Minibinder design against a Eubacteriales head-tail connector protein

The starting design is a helical minibinder of 85 residues that lies with its first two helices against a largely helical face of the head-tail connector protein.

Target sequence: MRISDVTPGTVAEYARLPEGSYTEMELRGIMAAARQYIEGYTGIKQYPENPEGPALDDYEDLTLAYLILCQDLYDNRSTQQDNAAVNRTLDTILGMHGRNLVCG

Starting binder sequence: MSSKKKKKSEKFFASMFKMFVEIIRRFIAMYKNGDDKYDLRAAEFIVRDAERHIRVYKDYESPEVKKQIAELEKVIEEWKKLLSQ

Backbone model:
Amino acid sequence: MRISDVTPGTVAEYARLPEGSYTEMELRGIMAAARQYIEGYTGIKQYPENPEGPALDDYEDLTLAYLILCQDLYDNRSTQQDNAAVNRTLDTILGMHGRNLVCG
Amino acid sequence: MSSKKKKKSEKFFASMFKMFVEIIRRFIAMYKNGDDKYDLRAAEFIVRDAERHIRVYKDYESPEVKKQIAELEKVIEEWKKLLSQ
């Protein structure tokens, strides 16, 4: 499954969100934030300008990281709590694809 | 649920369990090779999350999903055995 195959419904199913507990607009915002985070972390784009370059859809493990991050962002949308286990998990999966983060 | 909707959900769950299998295999390989990117807490989180999803979907009536769950249980057991050594 590719990141481009993920819909608001997919996120809700993965996170087991109760019916009626979310809106599509909420989940689309979370999905956009999660995509931007992964793109910034790995340097891999969802829609690269170079079609021969890597894209997020090339890596199924990034799709799992994306779903985990979407769930975490949803769970913490009102409290901004960091989850150390989730952070270490994301660092490990995303780190397999390299880091292009700019230290500032 | 329509048959198209059931088939879409079936493909999603099979893919989800396949993704768990593949990432746990990578953690096993990293552990065996002494890779400094291996993180025990990251592996524990993934295994715990995989086990949670297995419990939720163990009775899902799909040969393909059941196949992926069985493979996932196998790799989780391999990972646990490595930790006990």
């Amino acid at each position: 499954m590719r990141i481009s195959d993920v819909t608001p419904g997919t996120v809700a199913e993965y996170a087991r969100l109760p019916e009626g507990s979310y809106t599509e607009m909420e989940l689309r915002g979370i999905m956009a934030a999660a995509r931007q985070y992964i793109e910034g972390y790995t340097g891999i784009k969802q829609y690269p300008e170079n079609p021969e370059g890597p894209a997020l859809d090339d890596y199924e493990d990034l799709t799992l990281a994306y779903l985990i991050l979407c769930q975490d962002l949803y769970d913490n949308r009102s409290t901004q709590q960091d989850n150390a286990a989730v952070n270490r998990t994301l660092d490990t999966i995303l780190g397999m694809h390299g880091r292009n983060l700019v230290c500032g | 649920m329509s048959s198209k909707k059931k088939k879409k959900s079936e493909k999603f769950f099979a893919s989800m369990f396949k993704m768990f299998v593949e990432i746990i295999r990578r953690f096993i390989a990293m552990y065996k090779n002494g890779d400094d990117k291996y993180d025990l807490r990251a592996a524990e989180f993934i295994v715990r999350d995989a086990e949670r999803h297995i419990r939720v979907y163990k009775d899902y009536e799909s040969p393909e999903v059941k196949k992926q769950i069985a493979e996932l249980e196998k790799v989780i057991e391999e990972w646990k055995k490595l930790l006990s050594q």

Binder helix 1 runs from target M1 and Y14, across E60 to L64, to M96. Helix 2 covers target I68 and A85 to T92, then reaches Y14 and R16. All structures and binding effects here are computed estimates, untested by experiment. Each candidate carries one swap in the binder and is compared with the parent sequence, the best design up to that point.

1. S15R is predicted to destabilize the complex. The small helix 1 serine rests against target M1, and with arginine there the binder cannot be placed reliably. A long, charged side chain may not fit this spot.

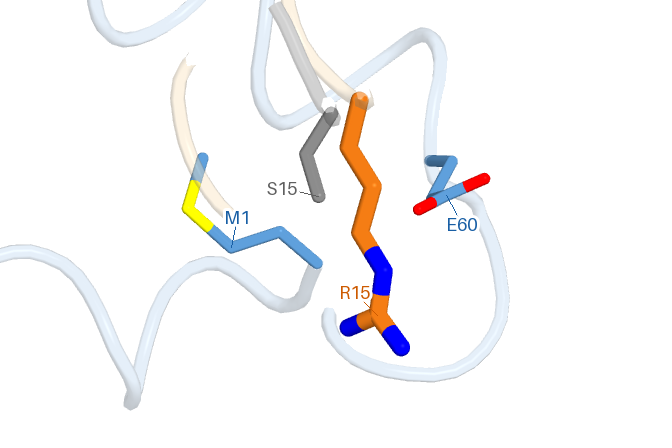
S15R near target M1 and E60, with the old side chain gray, the new one orange and target residues blue, as in every close-up. These views use one predicted model apiece and draw its polar contacts as dashes; the description keeps to bonds found in a majority of the models.

2. M19H underperforms in silico. This helix 1 methionine lies against target E60, T63 and L64, whereas the candidate has no dependable binding position. A rigid, polar ring probably cannot replace the flexible, nonpolar chain.

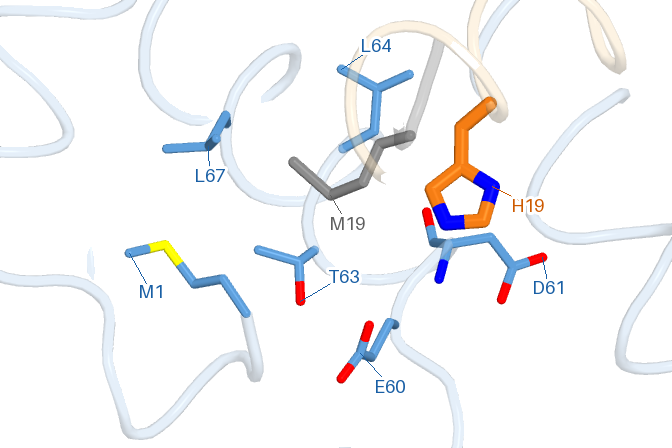
M19H among target M1, E60, D61, T63, L64 and L67.

3. With S9R, the modelled interface improves. Serine in helix 1 only grazes target E13, but arginine forms a salt bridge with it, and binder F12 now also leans on E13. The longer reach probably explains the gain. S9R enters the parent sequence.

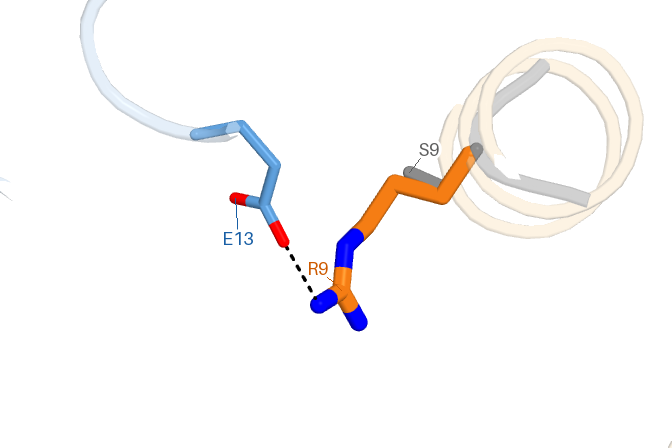
S9R beside target E13.

4. M16W is predicted to be harmful. The helix 1 methionine sits against the ring of target Y14, and with tryptophan the binder's placement becomes uncertain. The bulky indole may crowd that contact.

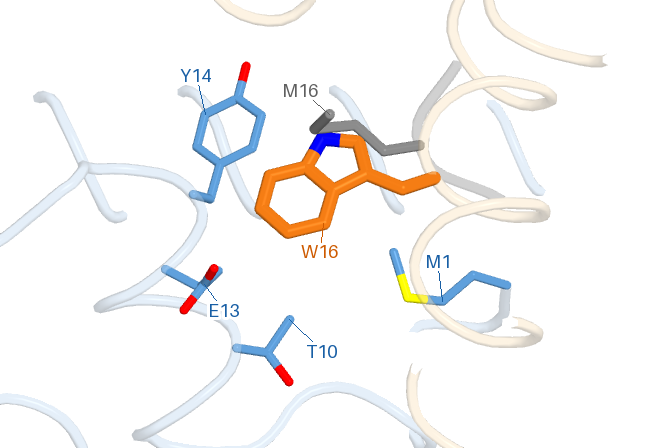
M16W with target M1, T10, E13 and Y14.

5. R26H underperforms in silico. Arginine in helix 1 touches target D61 and M96 and forms a salt bridge with D61. No trustworthy arrangement emerges with histidine, which is shorter, mostly uncharged and unlikely to keep the bridge.

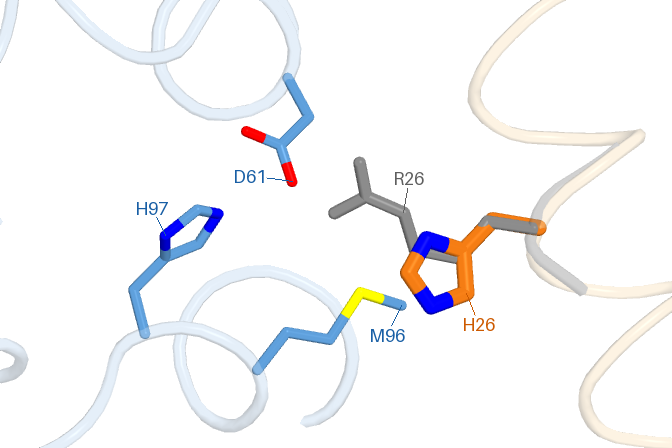
R26H near target D61, M96 and H97.

6. D49G is predicted to destabilize the complex severely. The aspartate hydrogen-bonds to target Y14, and the candidate finds no clear way to bind. Glycine removes the bonding group and may also loosen helix 2, so either effect could be responsible.

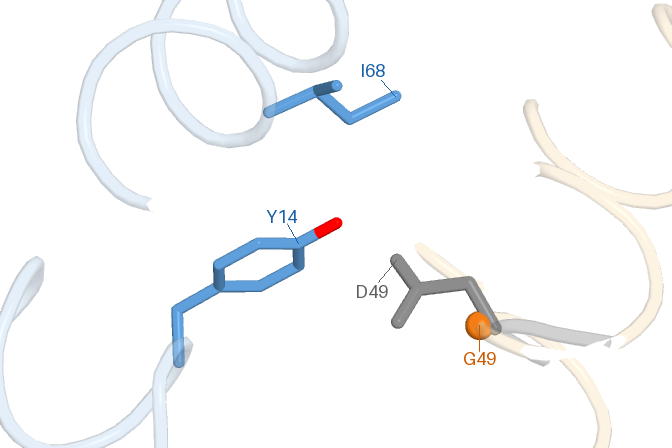
D49G with target Y14 and I68.

7. Y57R outperforms the parent sequence in silico by a wide margin. The helix 2 tyrosine hydrogen-bonds to target E13 and R16. Arginine bonds to the E13 backbone and lies along R16, despite their shared positive charge. Binder R9, F12 and S15 gain packing against target E13, L67 and M1 respectively, while binder H53 loses its bond to the target Y14 backbone. The benefit may come from this broader reseating, and Y57R is carried forward.

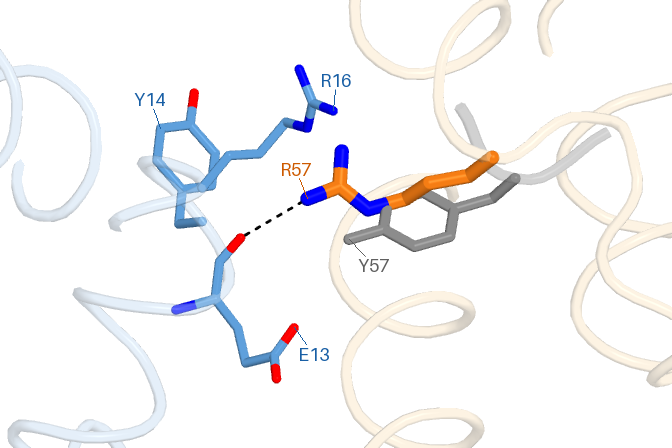
Y57R beside target E13, Y14 and R16.

8. R41E is predicted to be harmless, with no clear benefit. The helix 2 arginine rests against target R88, like charge beside like. Glutamate keeps the contact and adds a salt bridge, so the contacts do not explain the unchanged result. The parent sequence keeps R41.

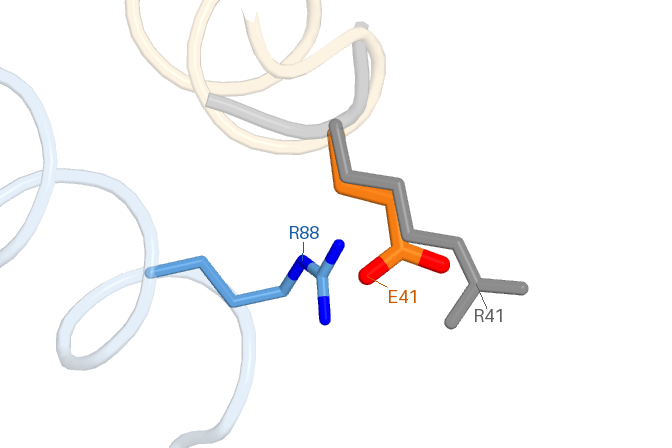
R41E beside target R88.

9. With V56T, the modelled interface deteriorates sharply. Valine and threonine both touch target R16 from helix 2. Elsewhere, binder I46 gains target I93, but binder S15 leaves target M1, binder K37 loses its bond to the target G95 backbone, and binder D39 loses its salt bridge to target R88. Replacing a methyl with a hydroxyl may shift the whole binder, though the local contact does not show why.

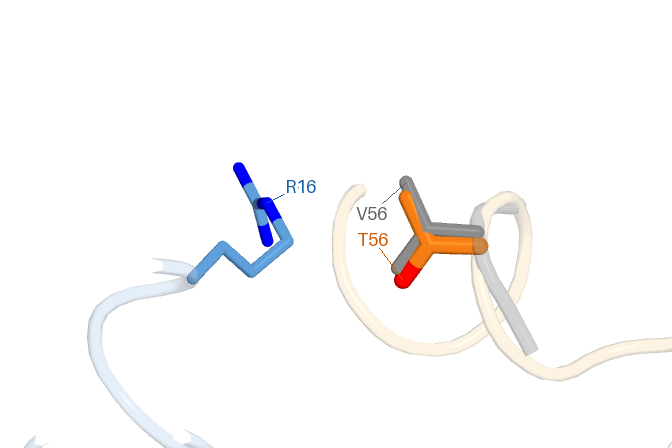
V56T beside target R16.

10. F20L is predicted to be very harmful. Leucine keeps the phenylalanine's contact from helix 1 to target L64. However, binder F12 comes away from target E13 and Y14, and binder M19 from target M1. New packing on target D61 and R88 does not compensate, suggesting that the larger ring helps seat the helix.

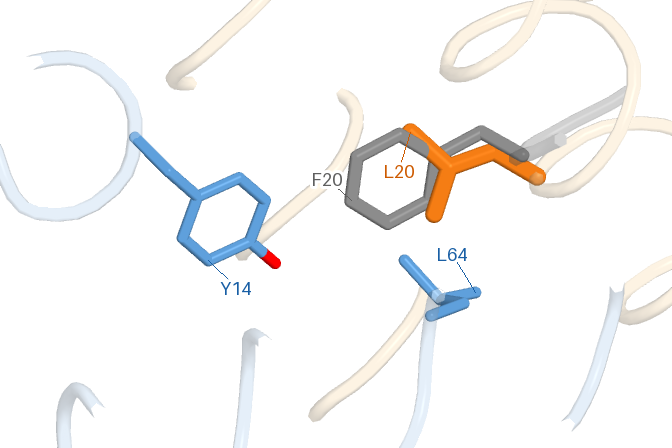
F20L with target Y14 and L64.

11. E77K leaves the modelled interface essentially unchanged. Neither side chain at this helix 3 position makes lasting contact with the target, which probably explains why reversing the charge matters little. The swap is not kept.

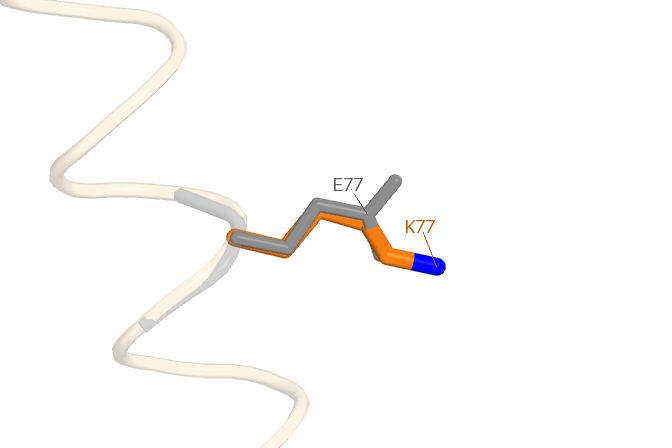
E77K, with no target residue close enough to draw.

12. R9Q performs on a par with the parent sequence in silico. Arginine's packing and salt bridge with target E13 give way to a hydrogen bond from glutamine. Reaching E13 with a polar group seems to matter more than carrying a charge. R9 stays.

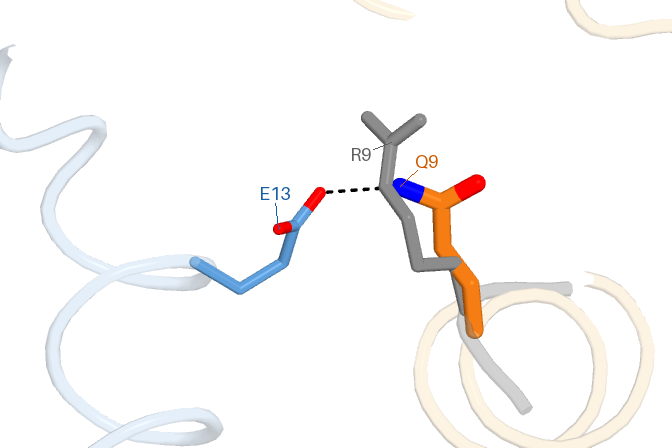
R9Q beside target E13.

13. R26F is predicted to destabilize the complex greatly. Arginine bridges to target D61 and touches M96, while the phenylalanine candidate has no reliable placement. A nonpolar ring might suit M96 but cannot pair with D61. Together with R26H, this suggests that the position needs a long, positive side chain.

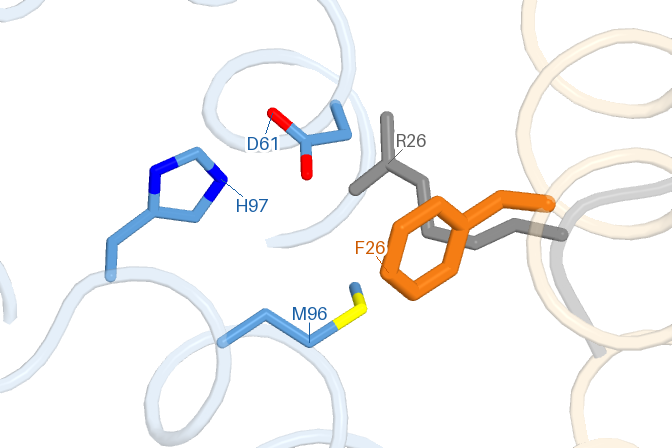
R26F near target D61, M96 and H97.

14. K37R is predicted to be neutral. The loop lysine hydrogen-bonds to the target G95 backbone, whereas arginine only brushes target T92 and M96. That bond therefore seems dispensable on its own. The parent sequence retains lysine.

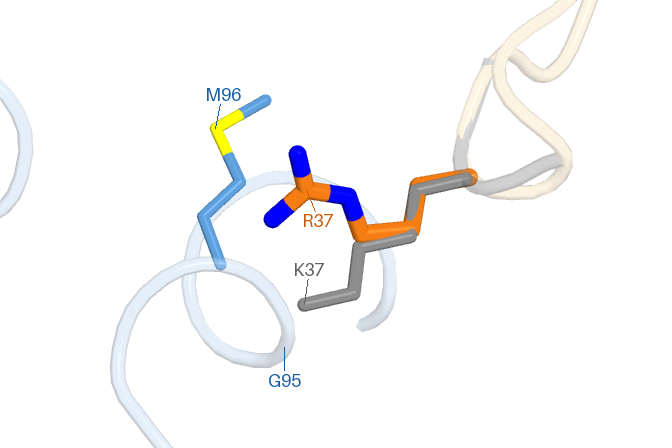
K37R near target G95 and M96.

15. With A42Q, the modelled interface deteriorates. The helix 2 alanine fits against target T89 and T92, but glutamine hardly reaches T92. Binder Y38 and I46 gain target M96 and I93 respectively, while binder I23, K37 and D39 lose their links to target L64, G95 and R88. The larger side chain probably pushes the helix out of place.

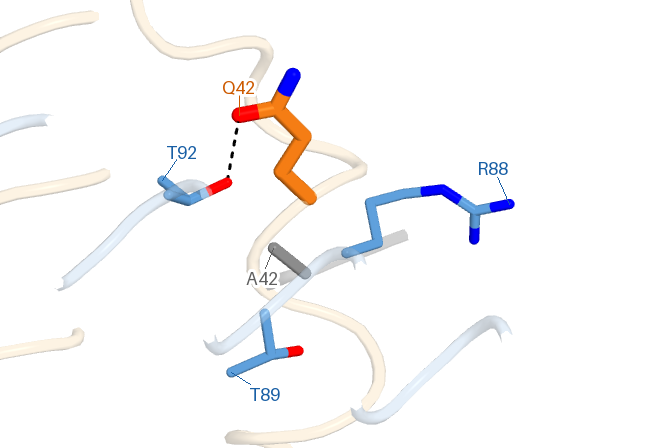
A42Q with target R88, T89 and T92.

16. I46E underperforms badly in silico. Isoleucine in helix 2 rests on target T89, and glutamate leaves the binding geometry unresolved. Burying a charge near target L64, I68 and I93 is likely to be costly.

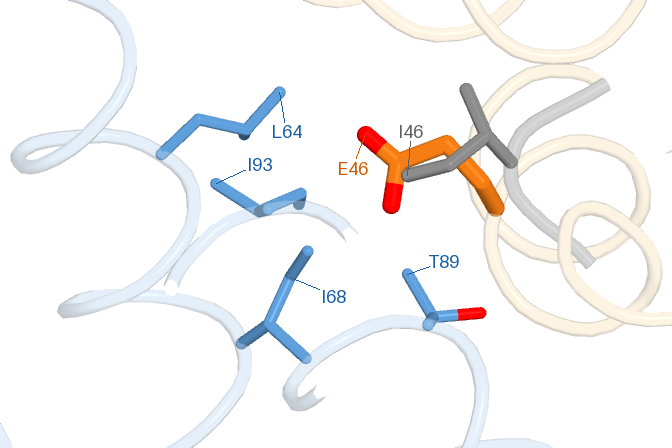
I46E among target L64, I68, T89 and I93.

17. D39Y is predicted to be highly harmful. The loop aspartate forms a salt bridge with target R88, while tyrosine settles on target T92. Binder F27, A42 and I46 gain contacts, but binder F12, S15 and K37 lose target L67, M1 and G95 respectively. The bridge may hold the loop in position, although the ring's bulk could also cause the shift.

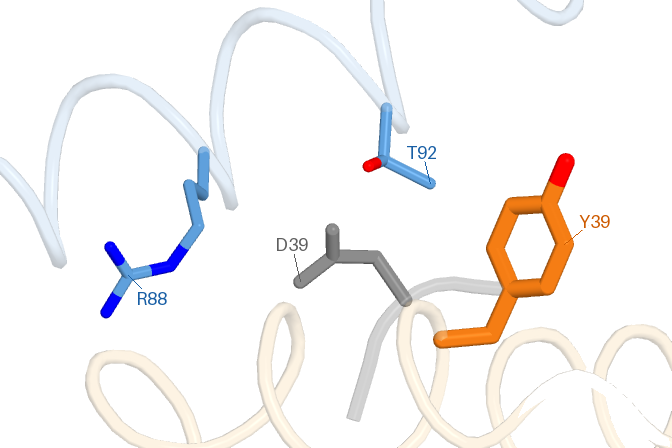
D39Y with target R88 and T92.

18. With M19Q, the modelled interface deteriorates markedly. Methionine spans target M1, E60, T63 and L64. Glutamine keeps E60 and L64 and hydrogen-bonds to E60 and the D61 backbone, but leaves M1 and T63. Despite some gains elsewhere, binder F12 loses target E13 and Y14, and binder I23 loses target L64. As with M19H, a polar group seems a poor substitute for nonpolar packing.

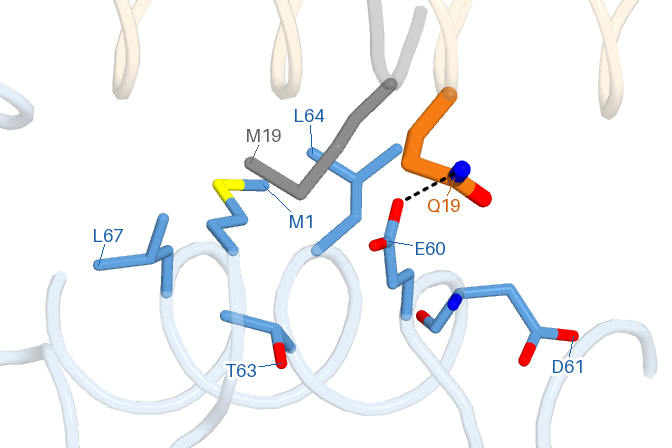
M19Q among target M1, E60, D61, T63, L64 and L67.

19. E22F underperforms in silico. The helix 1 glutamate sits close to the like charge of target E60. Phenylalanine removes that pairing and lies against target D61, but binder I23 loses target L64. The lost packing, or a nonpolar ring beside an acid, may outweigh any relief.

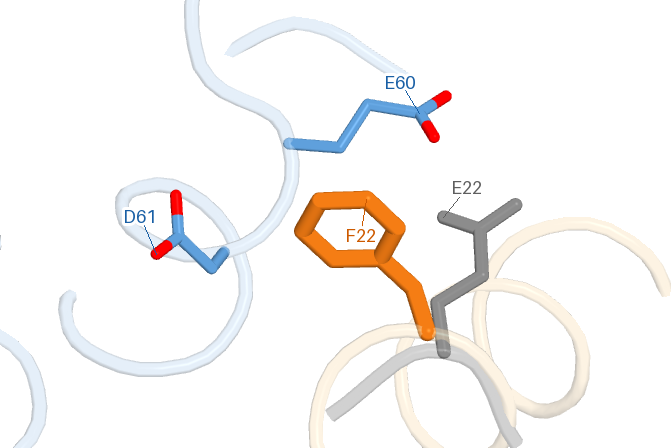
E22F near target E60 and D61.

The best design overall carries S9R and Y57R. It far outperforms the starting design in silico, and its interface is predicted with confidence.

Final binder sequence: MSSKKKKKREKFFASMFKMFVEIIRRFIAMYKNGDDKYDLRAAEFIVRDAERHIRVRKDYESPEVKKQIAELEKVIEEWKKLLSQ

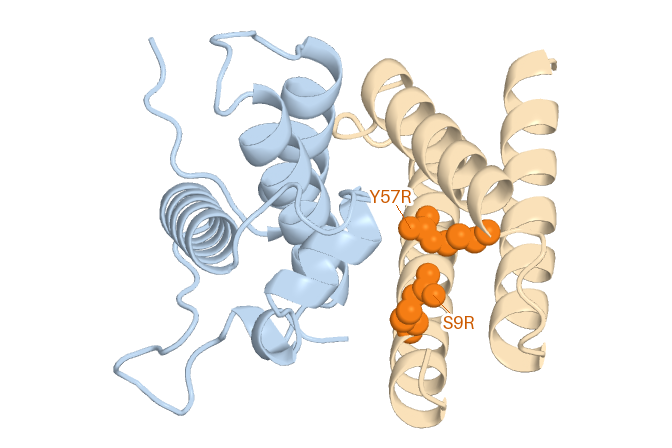
The final complex, with the target pale blue, the binder pale orange and the side chains changed from the start as orange spheres.

The predictions favor a closely fitted nonpolar center: flexible binder M16 against target Y14, M19 across target M1, T63 and L64, aromatic F20 on target L64, and small A42 and nonpolar I46 at target T89. Binder F12 and F45 also pack broadly, though neither is varied here. Toward the edges, the models prefer a small residue at binder position 15 and valine at 56.

Around this center, they favor binder R26 paired with target D61, D39 with target R88, and D49 with target Y14. Target E13 is best met by a long polar side chain at binder position 9, either arginine or glutamine, and by arginine at 57. Binder positions 37, 41 and 77 tolerate the swaps tried. The changes to avoid are polar groups in the center, extra bulk at 15, 16 or 42, and the loss of those polar partners. Removing a nearby like charge, as at binder 22 or 41, brings no predicted gain in these candidates.